Mutating a nanobody against a bacterial DNA primase

The target is a DNA primase from Alphaproteobacteria, possibly just one domain of it. The site is a largely helical surface with some adjoining loop, where aromatic and aliphatic side chains lie among polar ones. The binder is a nanobody of 113 residues.

Target sequence: MRLMLIAALSTLPLSATAQNPICAPTGEIVARAVEARKDGQEAPQAIKVISADMTGEMAPYEPAVQPLVDWVYTLDEGQLAEDVAGSYVTQCEAQ

Starting nanobody: DVQLQASGGGSVQAGGSLRLSCVASQNVSRFFFIGWYRQVPGSQRERVALIDPFGIEYAGSVEGRFTISRDNAKNSIYLQMNNLKPEDSAVYYCRATGSSPYWGQGTQVTVSS

A model of the two together, with the target as the first chain:
């Protein structure tokens, strides 16, 4: 009903959570891009498929699909074998 | 291994302009966070400008005066600094982030009144 009920901050415990709301959703985009590339899908097709799913709460992140997919498709095979999405989220939250 | 080489600093009078450059040893398309930071001795580095997948963000103290840009064909990142003020004096560092963060070595900007 009303979203403003969540803002009771004066007595909350110290929060250690990351405070950049784009990092987790864009990390999911990275994870999907990695899967598409490992499955042999070409970048334009991956962009179309992933962009089509940017609905509801994910809709604001659709502009990030192309640049993140393009980035994943520049990685070499050694880099793809690592936890790419996890590394992305870590670096995103350190911004 | 990625190397970033920052250049373009120097001394100017207040109101002047400088353009900083940062050349990457690898294709800059590999980076999804690209930024400029500055540091005055004895203080922490301050983020000045950032390009991320959603666009460009500036520190409030430089908004309207500084412009960050990238040129993927030249593997370069730029900071155009206009209407410079003495408080802009600092060492400026470029930063580029892909799977790991990389920093340039810095370039000194000195603005005299």
């Amino acid at each position: 009903m009303r979203l403003m009920l969540i803002a009771a901050l004066s007595t909350l415990p110290l929060s250690a959570t990351a405070q950049n709301p784009i990092c987790a959703p864009t990390g999911e985009i990275v994870a999907r891009a990695v899967e598409a590339r490992k499955d042999g899908q070409e970048a334009p097709q991956a962009i179309k498929v992933i962009s089509a799913d940017m609905t509801g709460e994910m809709a604001p992140y659709e502009p990030a699909v192309q640049p993140l997919v393009d980035w994943v498709y520049t990685l070499d095979e050694g880099q793809l074998a690592e936890d790419v999405a996890g590394s992305y989220v870590t670096q995103c939250e350190a911004q | 291994d990625v190397q970033l080489q920052a250049s373009g600093g120097g001394s100017v009078q207040a109101g002047g302009s400088l353009r900083l450059s940062c050349v990457a040893s690898q294709n800059v398309s590999r980076f999804f966070f690209i930024g400029w930071y500055r540091q005055v001795p004895g203080s922490q580095r301050e983020r000045v400008a950032l390009i991320d997948p959603f666009g460009i963000e500036y520190a409030g103290s430089v908004e309207g005066r500084f412009t960050i840009s990238r040129d993927n064909a030249k593997n370069s990142i730029y900071l155009q600094m206009n209407n410079l003020k003495p408080e802009d004096s600092a060492v400026y560092y470029c930063r580029a982030t892909g799977s790991s963060p990389y920093w340039g070595q810095g370039t000194q900007v000195t603005v005299s009144s």

All structures and outcomes here come from computational prediction, and real binding may differ. Residues are numbered sequentially along each chain, without an antibody numbering scheme.

At the start, the binder's CDR1 (R30, F32, F33) lies against target W71, Q79, Y88, C92 and Q95. Its CDR2 (P53, F54) meets target I22, T26, Y61 and A64, while its CDR3 (R95, T97, P101) reaches target Q91 and Q95. Each trial mutates the reference, meaning the best design so far, and is compared with it.

1. R30S shortens a CDR1 arginine that hydrogen-bonds to target Q79 and makes a backbone hydrogen bond with target W71. The variant is predicted to match the reference. Serine keeps the W71 bond and gives up Q79, suggesting that the long side chain adds little. The reference is unchanged.

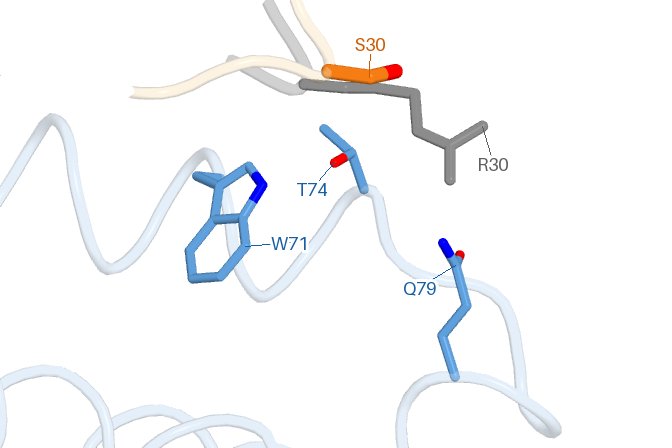
Binder mutation R30S beside target W71, T74 and Q79, with the old side chain in gray, the new one in orange and target residues in blue. Each close-up shows one of several predicted models, with close polar atoms joined by dashes; some don't hold up in repeat predictions, and the text doesn't count them.

2. F32H+F54L replaces the CDR1 phenylalanine resting on target W71 and Y88 and the CDR2 phenylalanine against target I22, T26, Y61 and A64. Introduced into this binder, the pair is a large improvement for predicted binding. H32 keeps both aromatic partners and adds target L68, while L54 trades target T26 for P63. Nearby, binder D52 comes to rest on target I22. Smaller side chains may let the loops settle more snugly, though neither mutation can be credited alone. Both enter the reference.

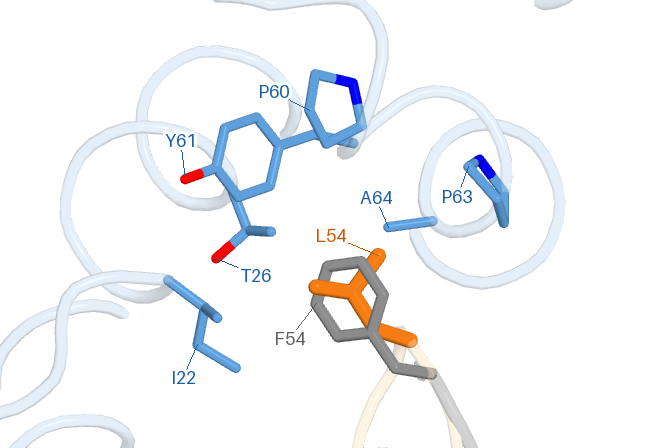
Binder mutation F54L among target I22, T26, P60, Y61, P63 and A64.

3. H32E+T97S changes the histidine against target L68, W71 and Y88, and a CDR3 threonine that touches target Q91 and hydrogen-bonds to target Q95. The variant is predicted to be affinity-lowering. S97 preserves the threonine's contacts, but E32 loses Y88. A carboxylate is costly to bury among nonpolar groups, making glutamate the likelier cause. Neither mutation is kept.

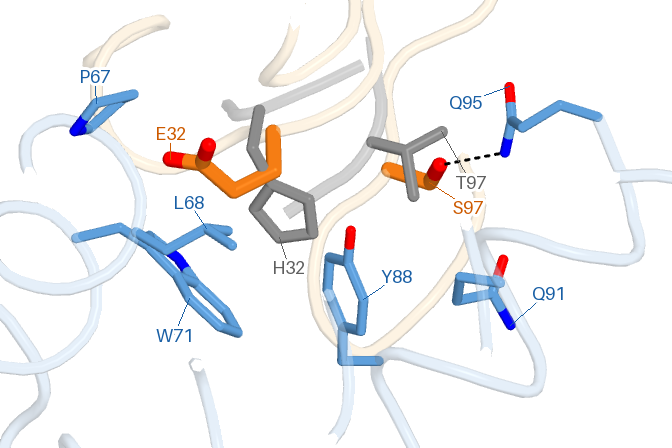
Binder mutations H32E+T97S with target L68, W71, Y88, Q91 and Q95.

4. F33I+S99H alters the CDR1 ring lying on target Y88, C92 and Q95, and a CDR3 serine hydrogen-bonded to target Q79. The pair compromises modelled affinity for the target. H99 touches Q79 and forms hydrogen bonds with target E82 and Q91, but I33 retains only Q95. The new polar contacts may not repay the lost aromatic packing, and the reference stands.

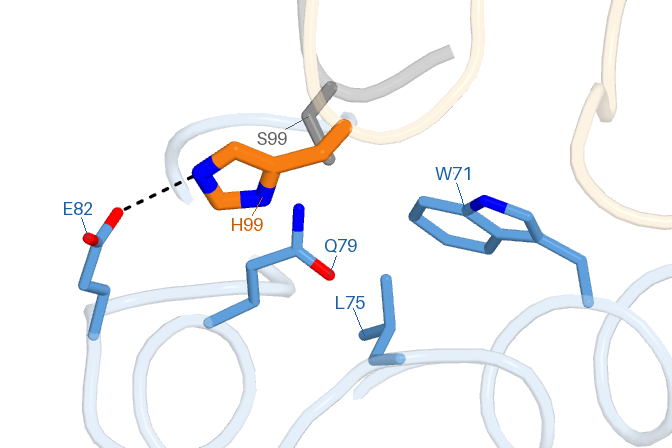
Binder mutation S99H near target W71, L75, Q79 and E82.

5. R30N revisits the CDR1 arginine, which in the current reference only grazes target W71. Predicted binding stays level. Asparagine makes a backbone hydrogen bond with W71, as serine did, so side-chain identity again seems to matter little here. The mutation is not adopted.

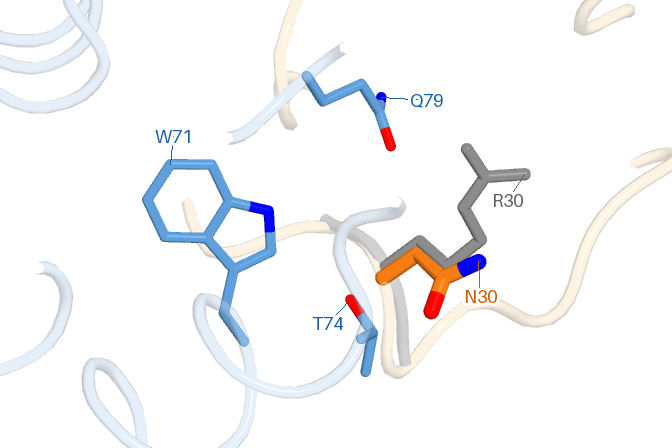
Binder mutation R30N beside target W71, T74 and Q79.

6. S99L swaps the CDR3 serine, with its hydrogen bond to target Q79, for leucine. The predicted verdict is a gain. Leucine nestles against target W71, L75, Q79 and V84, a mostly nonpolar patch that serine is too small to cover. Burying that surface probably outweighs the lost hydrogen bond. Made alone, this mutation earns the credit and joins the reference.

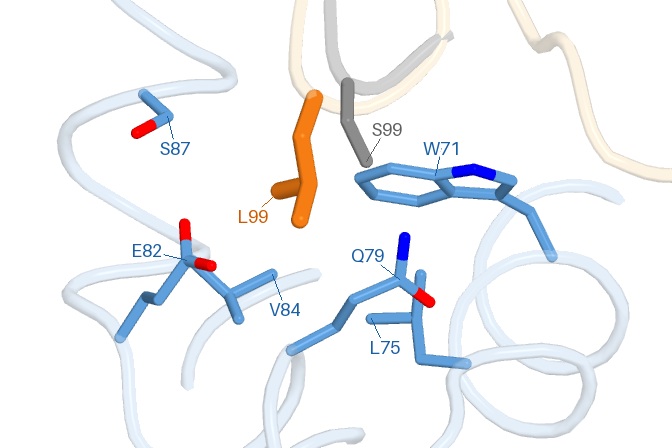
Binder mutation S99L with target W71, L75, Q79, E82, V84 and S87.

7. L54W+R95Y replaces the leucine seated on target I22, Y61, P63 and A64, and a CDR3 arginine that only brushes target Q91, A94 and Q95. The variant is predicted to underperform the reference by a wide margin. Y95 touches and hydrogen-bonds to target Q95, but W54 holds only target I22 and T26. Tryptophan may be too bulky for the leucine's seat, although tyrosine could share the blame. Both are discarded.

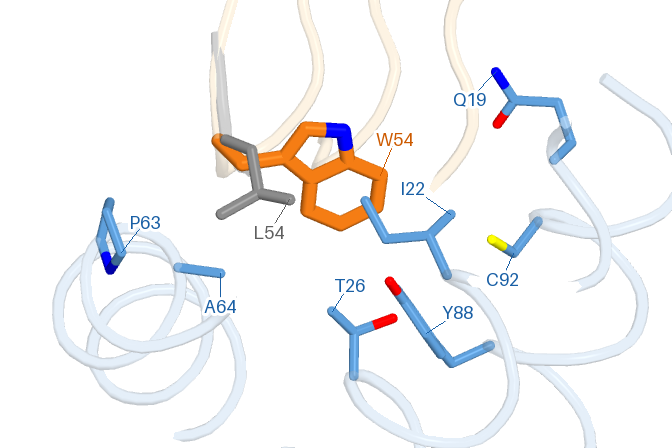
Binder mutation L54W near target I22, T26, P63 and A64.

8. P53M+L54I changes neighboring CDR2 residues: the proline on target A64 and L68, and the leucine on target I22, Y61, P63 and A64. In this binder, the pair is a large setback for expected binding. M53 adds target P67, while I54 keeps only I22. Isoleucine branches closer to the backbone than leucine, and removing proline frees the loop, so either could upset the fit. The reference is retained.

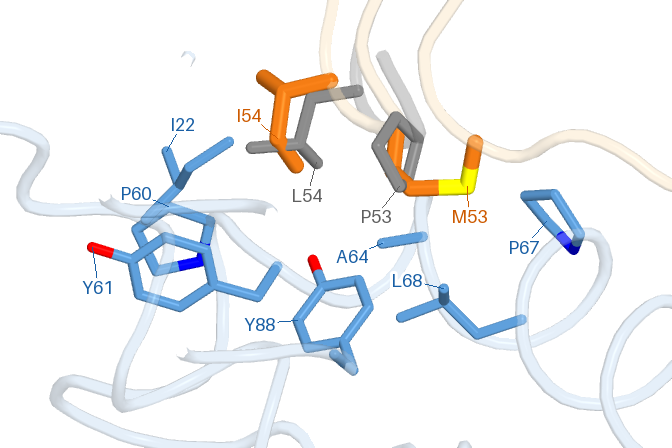
Binder mutations P53M+L54I with target I22, Y61, A64, P67 and L68.

9. G98N adds a side chain to a CDR3 glycine that hardly reaches target W71. The variant is computed to be affinity-preserving. N98 and binder H32 both gain hydrogen bonds to W71, but binder L99 slips off target L75. These changes may offset one another, and glycine stays.

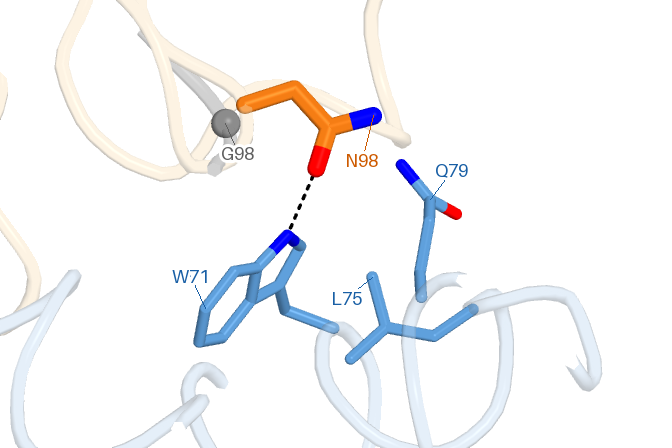
Binder mutation G98N beside target W71, L75 and Q79.

10. T97Q+G98I enlarges the threonine on target Q91 and the glycine at the edge of target W71. The pair severely compromises predicted affinity. Q97 keeps Q91 and hydrogen-bonds to target Q95, whereas I98 merely skims target W71, L75 and Q79. Binder L99 again loses L75, but it also did so with the neutral G98N, so the contacts do not explain the size of the drop. Neither mutation is carried forward.

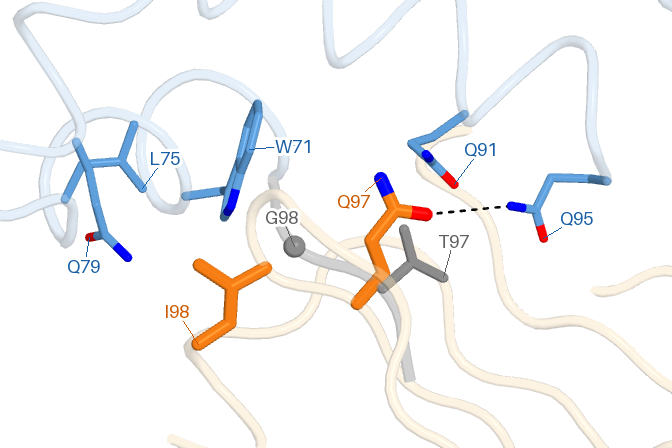
Binder mutations T97Q+G98I with target W71, L75, Q79, Q91 and Q95.

11. H32F+G98Y restores phenylalanine where histidine meets target W71 and Y88, and puts tyrosine in place of the glycine near target W71. Modelled binding drops sharply. F32 adds target Q91, and Y98 lies on target W71 and L75 while hydrogen-bonding to target T74 and Q79. Binder L99, however, loses target V84. The added rings may crowd the area around W71, a reminder that more contacts need not mean a better fit. The reference stands.

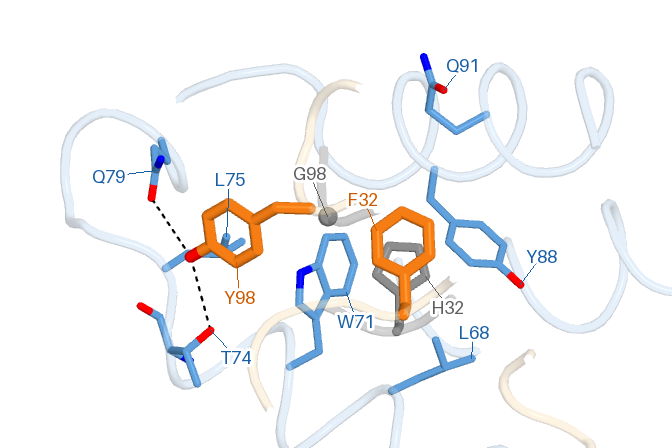
Binder mutations H32F+G98Y with target W71, T74, L75, Q79, Y88 and Q91.

12. G98P+L99R changes the same glycine beside target W71 and the leucine covering target W71, L75, Q79 and V84. The predicted verdict is a large loss. P98 makes a backbone hydrogen bond with W71, and R99 forms a salt bridge with target E82 but keeps only Q79 of the leucine's partners. An exposed charge pair is probably a poor exchange for nonpolar burial, and proline may also strain the loop. Both are dropped.

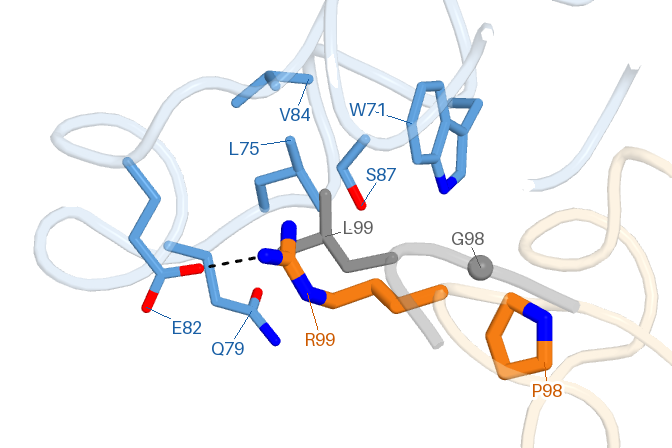
Binder mutations G98P+L99R with target W71, L75, Q79, E82 and V84.

13. P53F+L54I returns to the CDR2 proline on target A64 and L68 and the leucine on target I22, Y61, P63 and A64. The variant is predicted to fall far below the reference. F53 spreads across target I22, T26, A64, P67, L68 and Y88, leaving I54 without a lasting contact. The ring may displace its neighbor, but L54I also appears in trial 8 and could contribute to both results. The reference is unchanged.

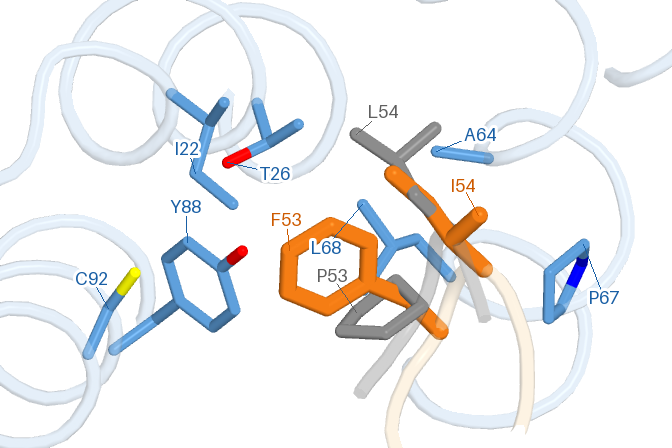
Binder mutations P53F+L54I with target I22, T26, A64, P67, L68 and Y88.

14. P53Q changes only the proline against target A64 and L68. Introduced alone, it is a setback for predicted binding. Glutamine keeps both contacts and adds hydrogen bonds to target T26 and Y88, so lost contacts are not the explanation. Proline probably helps by holding CDR2 in shape, which would also fit the methionine and phenylalanine variants. It remains in place.

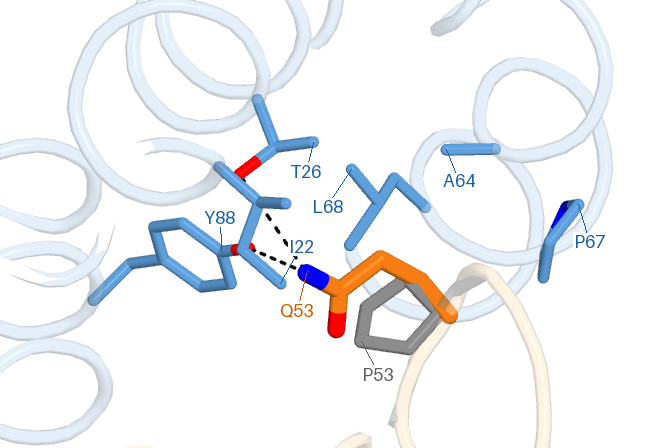
Binder mutation P53Q with target T26, A64, L68 and Y88.

15. S100G removes the side chain of a CDR3 serine that has no persistent contact with the target. The variant is expected to be affinity-preserving. Glycine only brushes target Q91, consistent with a position at the margin of the interface. Serine is retained.

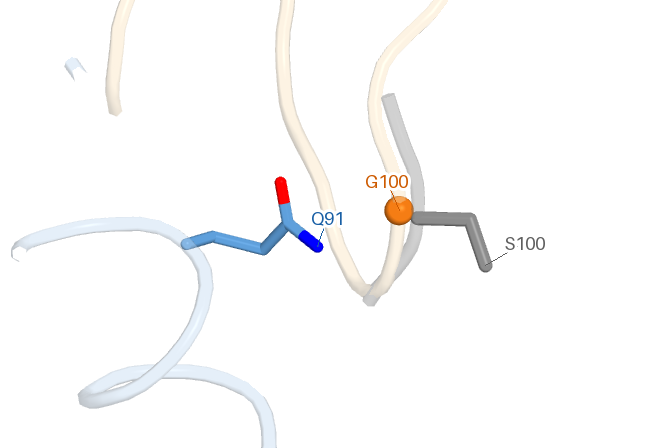
Binder mutation S100G near target Q91.

16. R30Q+L99Q replaces the arginine, which now touches target T74 and makes backbone-mediated hydrogen bonds with it and W71, and the leucine on target W71, L75, Q79 and V84. The pair weakens predicted affinity. Q30 keeps just the W71 bond. Q99 keeps Q79 and gains a backbone hydrogen bond with target S87, but leaves the nonpolar residues. Since position 30 has tolerated other changes, losing leucine is the likelier cause. Neither mutation is kept.

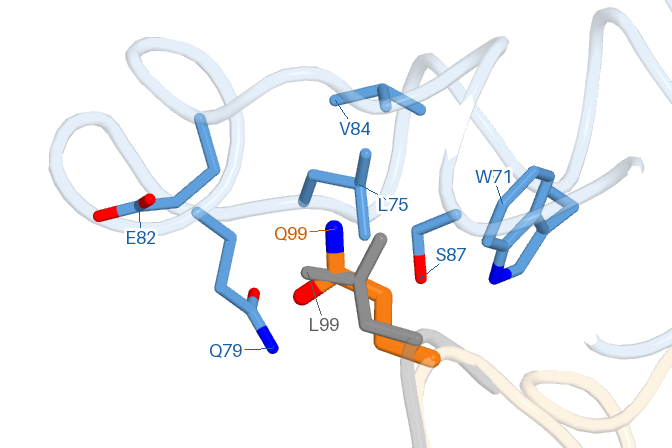
Binder mutation L99Q with target W71, L75, Q79, V84 and S87.

17. R30N+H32P changes the arginine bonded to target W71 and T74, and the histidine resting on target W71 and Y88. Predicted binding rises. N30 lies against W71 and T74 without those hydrogen bonds, P32 keeps both aromatic partners, and binder P101 leaves target Q91. Proline packs well against aromatic faces and may stiffen CDR1. The neutral result for R30N points toward proline, but it came from an earlier reference and does not settle the credit. Both mutations enter the reference.

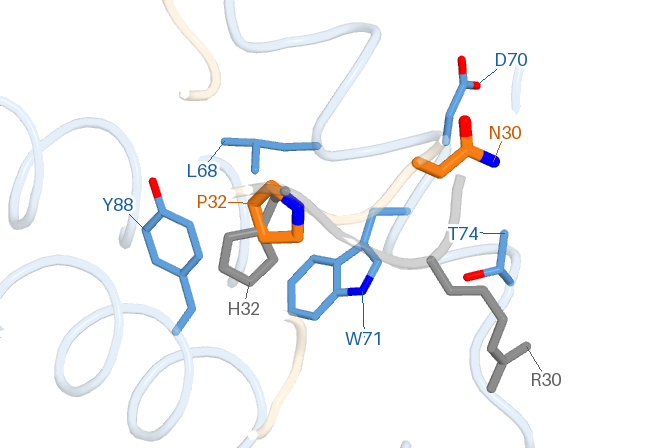
Binder mutations R30N+H32P with target L68, D70, W71, T74 and Y88, the old binder overlaid on the new pose.

18. F31Y+F33N alters a CDR1 phenylalanine that only grazes target W71 and the one lying on target Y88, C92 and Q95. The predicted verdict is a loss. Y31 remains peripheral, while N33 touches and hydrogen-bonds to Q95 but loses Y88 and C92. Isoleucine lost the same partners, suggesting that position 33 needs the reach of its ring. The reference stands.

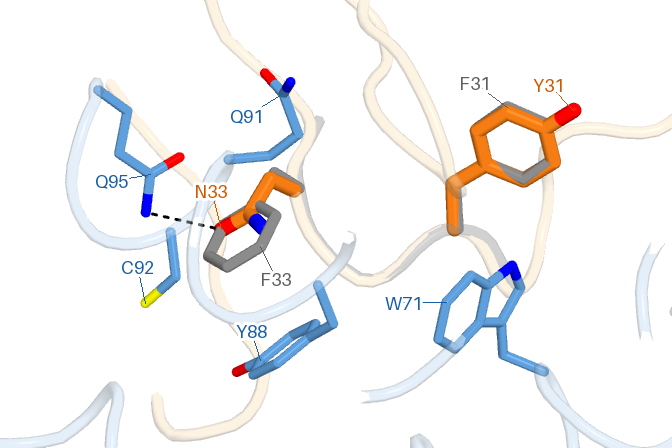
Binder mutations F31Y+F33N with target W71, Y88, Q91, C92 and Q95.

The best design overall comes from trial 17 and carries R30N+F32P+F54L+S99L relative to the start. It is predicted to bind far better than the starting nanobody, and its interface is modelled with confidence.

Final nanobody: DVQLQASGGGSVQAGGSLRLSCVASQNVSNFPFIGWYRQVPGSQRERVALIDPLGIEYAGSVEGRFTISRDNAKNSIYLQMNNLKPEDSAVYYCRATGLSPYWGQGTQVTVSS

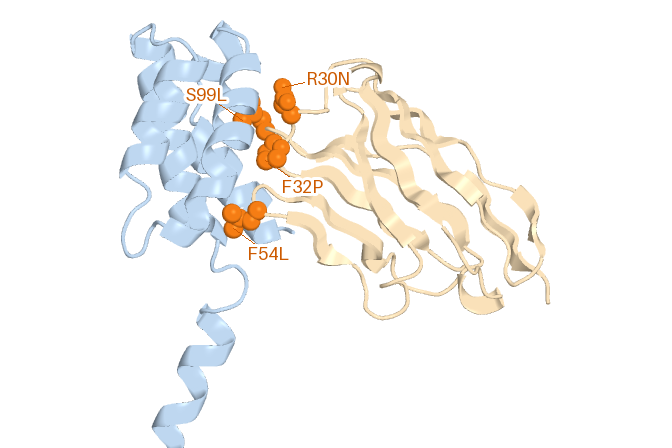
The final complex, with the target in pale blue, the binder in pale orange and side chains that differ from the start as orange spheres.

For this target, the predictions favor well-fitted nonpolar side chains from all three loops. The clearest case is leucine at binder position 99, covering target W71, L75 and V84. In CDR1, they favor a compact ring at 32, with proline in the best design, against target W71 and Y88, and phenylalanine at 33 over target Y88, C92 and Q95. In CDR2, they favor proline at 53 on target A64 and L68, and leucine at 54 among target I22, Y61, P63 and A64. Binder T97 on target Q91 and a framework hydrogen bond from binder R47 to the backbone of target Q95 complete the interface. Binder positions 30 and 100 appear tolerant, and 98 accepts glycine or asparagine.

The predictions disfavor replacing P53. They also disfavor designs with a negative charge at 32, no ring at 33, tryptophan or isoleucine at 54, bulky or rigid residues at 98, or polar residues at 99, although most of that evidence comes from paired mutations. Across the site, new hydrogen bonds and salt bridges are not expected to make up for lost nonpolar packing.